Designing a minibinder for RNA polymerase subunit sigma-24

Target, sigma-24 from Lewinellaceae: MAATSSPENLPPPPSLSDAALAQEINAGNERLLGELYNRYAGKIYYKCLGMMKDAGVAQDMAHDVFIKVSLNLHRYQGTADLSFWIYAITYNHCIAQLKKDKRLRFGPIDENADREDEGDIELEAKVISDLRLTQLKRVLQQLRPDEAILLTMRYQDGMSVKQIAAILKLGESAVKMRLKRGRSHLAKLMNDLDDE

Starting binder: NEKEKVEKAIDEVFDKIVIFLRAAKKIYKKYIKKNDDDDDDDDDDDDDDFKEAYKLLYKILRGLFSVLFALYALLAKLEKQ

Folding the sequences together gives this model.
Amino acid sequence: MAATSSPENLPPPPSLSDAALAQEINAGNERLLGELYNRYAGKIYYKCLGMMKDAGVAQDMAHDVFIKVSLNLHRYQGTADLSFWIYAITYNHCIAQLKKDKRLRFGPIDENADREDEGDIELEAKVISDLRLTQLKRVLQQLRPDEAILLTMRYQDGMSVKQIAAILKLGESAVKMRLKRGRSHLAKLMNDLDDE
Amino acid sequence: NEKEKVEKAIDEVFDKIVIFLRAAKKIYKKYIKKNDDDDDDDDDDDDDDFKEAYKLLYKILRGLFSVLFALYALLAKLEKQ
């Protein structure tokens, strides 16, 4: 009897994992879209707001994203976290709009750049993990949009280089190089805040 | 109370979303399957009413989600009181 939960002891446990929730919706229990909305609507909206920088546009983008999620949920394979799948749709939609508005361009990549080792990724993940949330929001606002999006995908959302490459339609080498440059710029901005 | 009225309105909006989403899914599967298969098979889609119906359903869904966002924002304010 899923209708009886014991609210006095615990916050209602999520009675279904994200994967099980998606399965139930796909099996025809579309009323459970309300639970999916409860879990993700705010997260989608604030990602759209961070990218679009306008509350009205962000609402419109978030509505579009949830419609896209609902229409395409049957294509979710369950192999990766549902959150990554939903965020991919979110980033794809907002990035397409930013490019249409000429507010986003991924800077050129130097094909001759040295092969960089992956050790920098671990060190810079440590830097990101040490940041206070308030400082991070402030610094991300000072970054170029392409840098901020990449760093957010990698370090806030935990996406792999492969996932980022697929979403942005870039090569994995290009993603690694852009992340390295973004991390260096982030580190410089963080040093400037600490001096003051 | 106002919180219960807002929660009831949210449920009613979701009931409508499910109805219109189901209709849109039928058209979307037919429309998207065709477009996903190839890019050069456009001439057998000569029913502009099919595309216009999907656009209307999409606009309705977008409006319903806009109402839903407003209701959740109101609910959040009531819960802070």

All structures and binding effects described here are inferred by computation, not measured.

1. Problem: The starting binder is the first incumbent, the design to beat. What does the replacement I32Q do in its first helix? Solution: The variant ranks about the same, so the incumbent stays. Neither Ile32 nor the polar glutamine keeps steady contact with the target, which probably explains the tolerance.

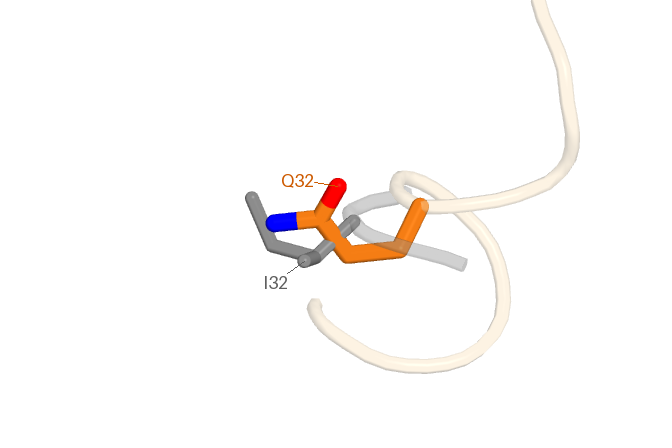
I32Q, with the old side chain gray and the new orange; target residues, blue in other close-ups, are too distant to appear. Only one of the repeated predictions is pictured each time, with dashes for its possible hydrogen bonds; a bond that most other predictions lack is treated as absent in the text.

2. Problem: How does F65I fare in the second helix? Solution: It ranks far worse. Binder Phe65 nestles against target Tyr37, His63, Phe66 and Ile67. Isoleucine keeps all but Tyr37, suggesting that a short, branched side chain fits this largely aromatic patch poorly.

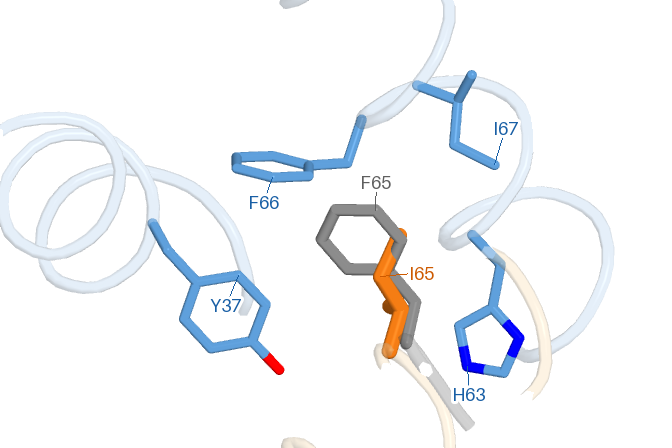
F65I beside target Tyr37, His63, Phe66 and Ile67.

3. Problem: What follows from Y58V, also in the second helix? Solution: The variant ranks worse. Binder Tyr58 hydrogen-bonds to target Asp64 and rests against Ile67, whereas valine has no hydroxyl and only grazes Ile67. Binder Tyr54 picks up target Leu71, but binder Lys25 loses its salt bridge to target Glu30.

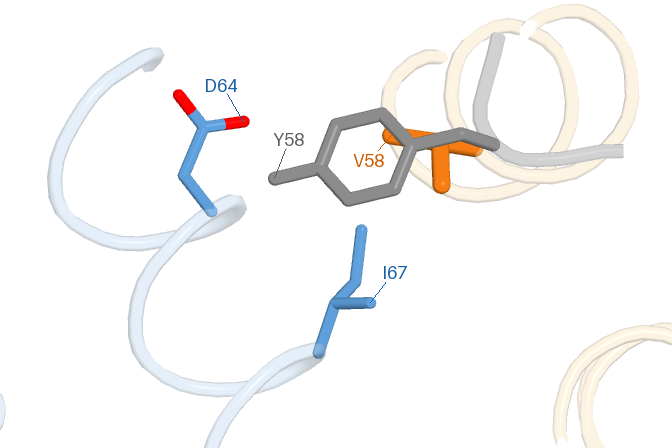
Y58V beside target Asp64 and Ile67.

4. Problem: Where does L61K/F65L/S66I/L68I, along the second helix, rank? Solution: Far worse, with no reliable binding arrangement predicted. In the incumbent, Leu61 meets target Ile67, Leu68 meets target Tyr37, Phe65 spans both, and Ser66 skims target His63. Placing charge against a hydrophobic surface and removing a ring could both hurt, but their effects cannot be separated.

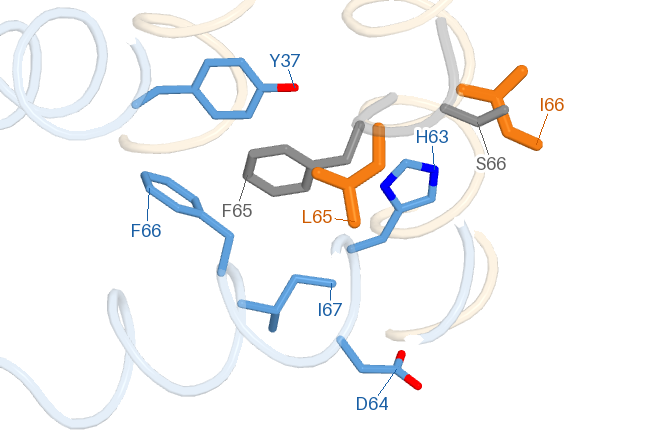
F65L/S66I overlaid on the earlier pose, with target Tyr37, His63, Asp64, Phe66 and Ile67.

5. Problem: What happens with F14I/V18I/Y28F/F69I, spanning both helices? Solution: This combination ranks far worse. Binder Phe14 covers target Leu33, Gly34 and Tyr37; isoleucine merely brushes Arg31 and Gly34. Binder position 69 keeps target His63 but trades Tyr45 and Gln59 for Tyr37. Position 18 retains target Glu30, position 28 loses a faint touch on target Asn72, and binder Tyr58 loses its hydrogen bond. Reduced aromatic coverage is a plausible cause, though no replacement is isolated.

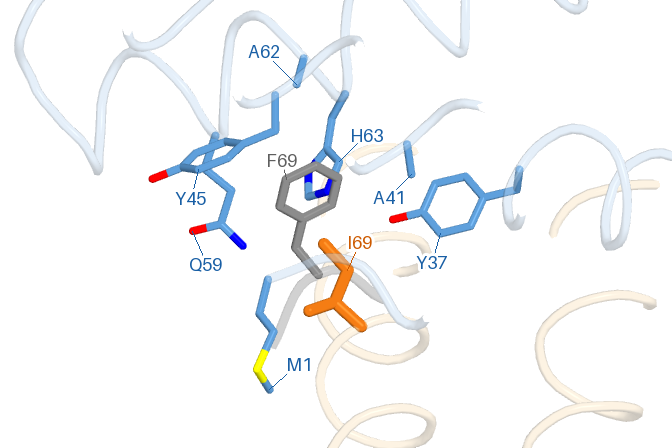
F69I amid target residues including Tyr37, Tyr45, Gln59 and His63.

6. Problem: How does Y58Q compare with the incumbent? Solution: It ranks worse. Although polar, glutamine does not reproduce tyrosine's hydrogen bond to target Asp64 and hardly reaches Ile67. Binder Phe14, Leu21 and Lys25 also lose contacts, while Tyr54 gains target Leu71. As with valine, tyrosine's reach and ring seem to be missed.

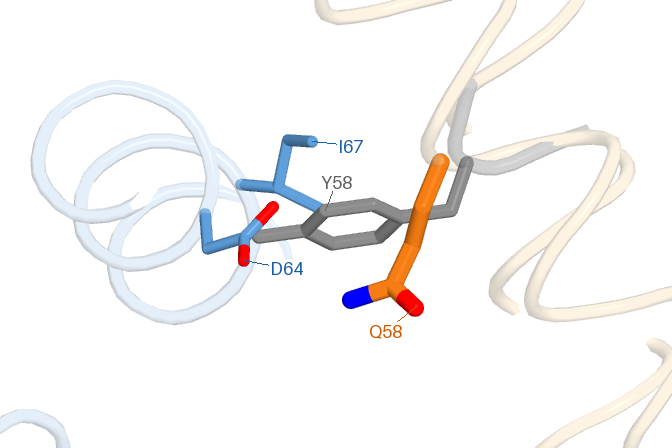
Y58Q near target Asp64 and Ile67, with the old binder overlaid on the new pose.

7. Problem: What is the effect of R62A in the second helix? Solution: The design ranks far worse. Binder Arg62 lies against target Asp60 and forms a salt bridge with Asp64; with alanine, no dependable complex is predicted. This acidic patch apparently favors a long, positive side chain.

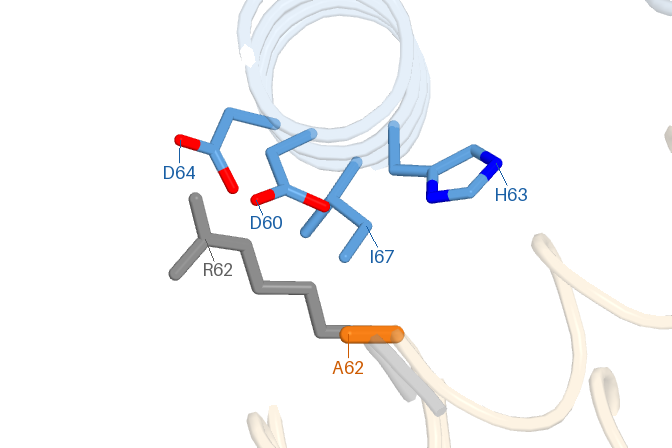
R62A beside target Asp60, His63, Asp64 and Ile67.

8. Problem: How does F14Y/V18Q/R22E/L61V, mostly in the first helix, fare? Solution: It ranks far worse, and its placement is uncertain. The incumbent's Val18 touches target Glu30 and its Arg22 pairs with that acid, so glutamate at 22 may introduce repulsion. Altered packing at binder Phe14 and Leu61 could also contribute.

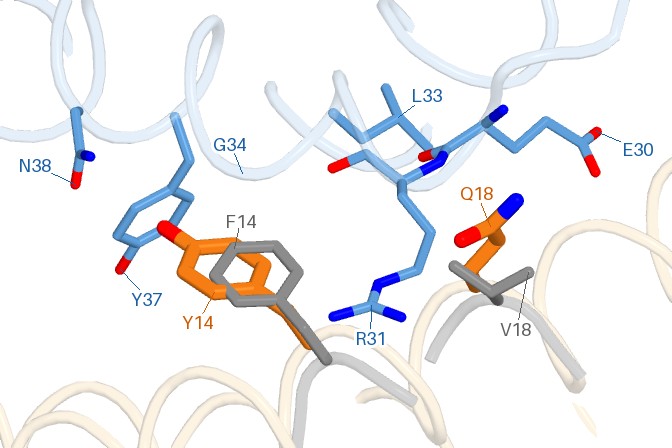
F14Y/V18Q overlaid on the earlier pose, near target Glu30, Leu33, Gly34 and Tyr37.

9. Problem: What comes of F14N/K25R/F69I/Y72E, across both helices? Solution: The result ranks far worse, with no trustworthy pose. Binder Phe14, Phe69 and Tyr72 all lose their rings, the last having rested on target Tyr37 and Asn38. Position 25, which meets target Glu30 and Leu71 in the incumbent, stays positive. Lost aromatic packing is a possible shared cause.

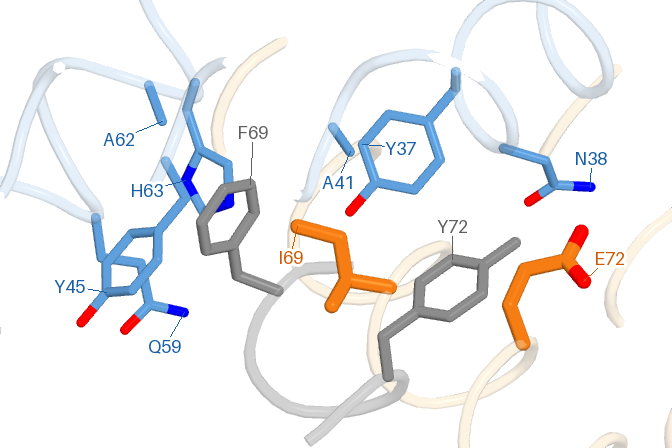
F69I/Y72E near target Tyr37, Asn38, Tyr45, Gln59 and His63.

10. Problem: What does Y72R do in the second helix? Solution: It ranks better and becomes the incumbent. Tyrosine simply lies against target Tyr37 and Asn38. Arginine keeps the Tyr37 contact and hydrogen-bonds to Asn38, so its long stem and polar tip appear to suit this mixed surface.

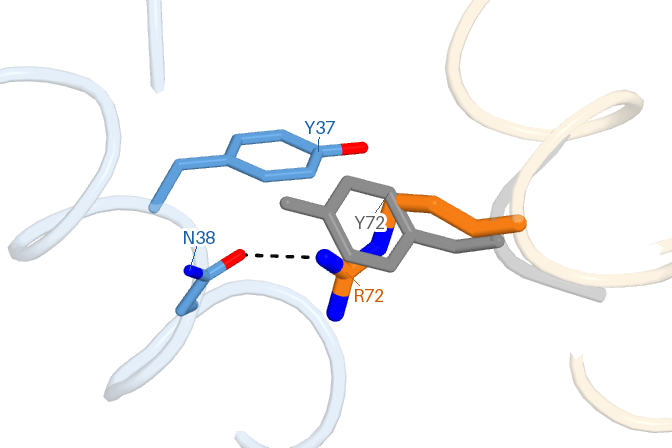
Y72R beside target Tyr37 and Asn38.

11. Problem: With binder Arg72 in place, how does Y58V fare? Solution: Again it ranks worse. Valine gives up the hydrogen bond and packing with target Asp64 and scarcely meets Ile67, while binder Phe69 loses target Tyr45. Tyrosine evidently still matters.

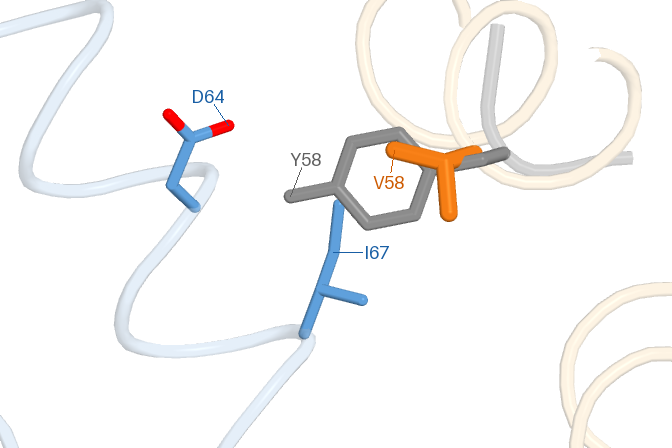
Y58V with target Asp64 and Ile67.

12. Problem: Where does L21W/L68D/F69L/R72M, involving both helices, rank? Solution: Far worse, without a credible docking position. Binder Leu21 normally sits on target Ser70 and Leu71, where tryptophan may be crowded. Aspartate puts charge where leucine meets target Tyr37, position 69 loses its ring, and methionine cannot donate arginine's hydrogen bond to target Asn38. Any of these could contribute.

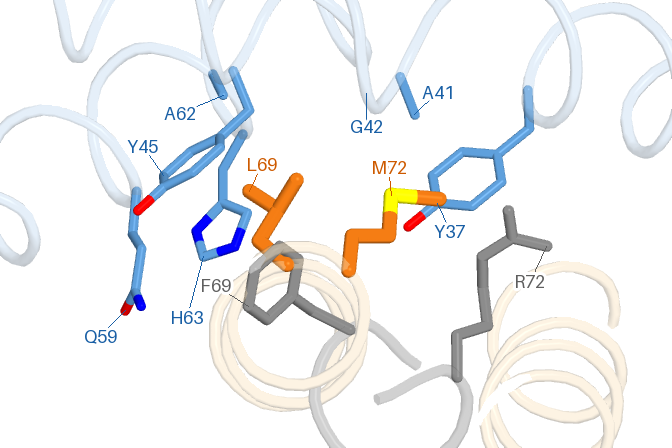
F69L/R72M near target Tyr37, Tyr45, Gln59 and His63.

13. Problem: What follows from F69W in the second helix? Solution: The variant ranks better and takes over as incumbent. Phenylalanine contacts target Tyr45 and Gln59; tryptophan keeps both and adds Ala41 and His63. Its larger ring system probably fills this site more fully.

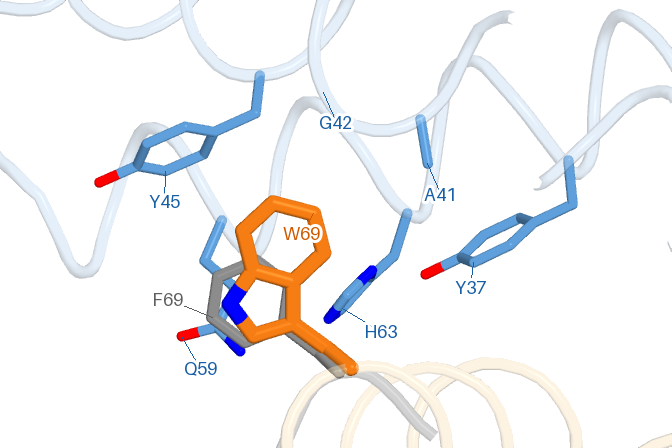
F69W near target Ala41, Tyr45, Gln59 and His63.

14. Problem: How does K25A/Y58F/L61W/R72Q, mostly in the second helix, compare? Solution: It ranks far worse and cannot be placed reliably. Alanine removes the side chain resting on target Leu71, and phenylalanine lacks the hydroxyl that bonds to target Asp64. Tryptophan may crowd target Ile67, and glutamine may fall short of Asn38. Which matters most is unresolved.

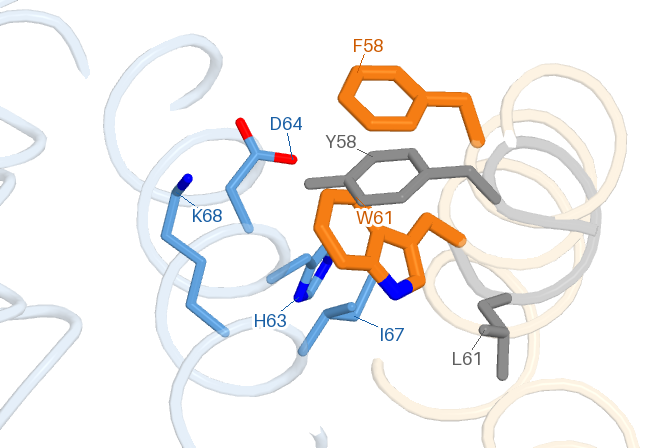
Y58F/L61W overlaid on the earlier pose, with target His63, Asp64, Ile67 and Lys68.

15. Problem: What happens with F14W/Y28Q/D45E/S66A, spread over both helices? Solution: This variant ranks better, and all its replacements carry forward. Binder Trp14 keeps phenylalanine's contacts with target Leu33 and Gly34 and adds Arg31 and Tyr37. Target Arg31 also gains a salt bridge with binder Asp11 and packing from Val18, though binder Trp69 loses target Ala41. Binder Gln28 gives up tyrosine's hydrogen bond to target Asn72, position 45 has no steady contact, and position 66 remains marginal. The contacts point toward tryptophan, but the gain belongs to the combination.

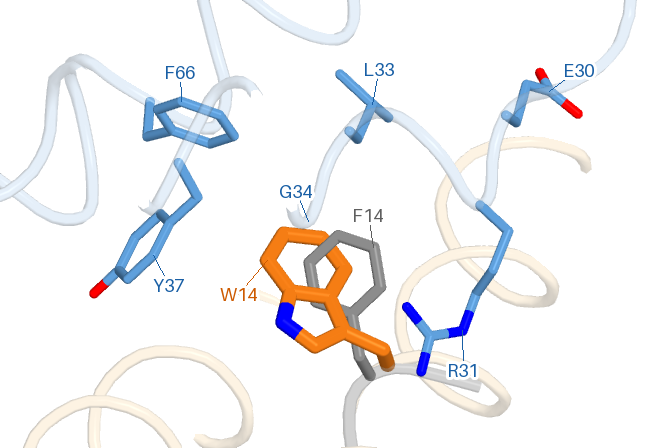
F14W near target Arg31, Leu33, Gly34 and Tyr37.

16. Problem: What is the effect of F65G? Solution: It ranks worse. Glycine loses the ring's contacts with target Phe66 and Ile67 and only skims Tyr37 and His63. Binder Trp14 now reaches target Phe66, and binder Ala66 makes a backbone hydrogen bond to target His63. These may soften the loss relative to F65I, although the incumbents differ.

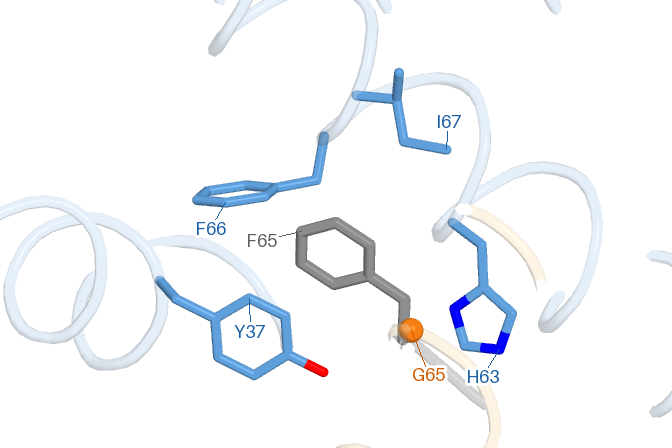
F65G beside target Tyr37, His63, Phe66 and Ile67.

The best design is variant 15, carrying F14W/Y28Q/D45E/S66A/F69W/Y72R. It ranks far better than the start, and its interface is predicted with confidence.

Final binder: NEKEKVEKAIDEVWDKIVIFLRAAKKIQKKYIKKNDDDDDDDDDEDDDDFKEAYKLLYKILRGLFAVLWALRALLAKLEKQ

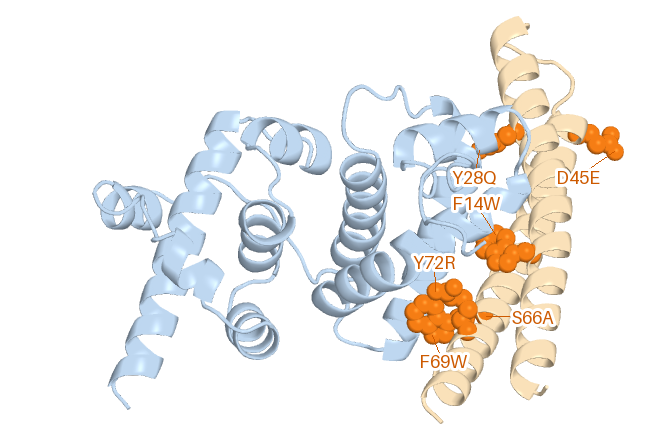
The final complex, with the target pale blue, the binder pale orange and changed side chains as orange spheres.

The predictions favor a binder with large aromatic side chains: Phe65 across target Tyr37, His63, Phe66 and Ile67; Trp69 against target Tyr45, Gln59 and His63; and Trp14, supported only in combination, over target Leu33 and Gly34. Binder Val18, Leu21, Leu61 and Leu68 supply surrounding packing, though none is tested alone.

They also favor matched polar partners: binder Tyr58 for target Asp64, Arg62 for target Asp60 and Asp64, and Arg72 for target Asn38. In the final model, binder Arg22 and Lys25 pair with target Glu30, and binder Asp11 and Asp15 with target Arg31. The predictions disfavor shrinking binder positions 58, 62 or 65 and, less certainly, shrinking 14 or 69, adding charge at the packing leucines, or facing target Glu30 with another acid.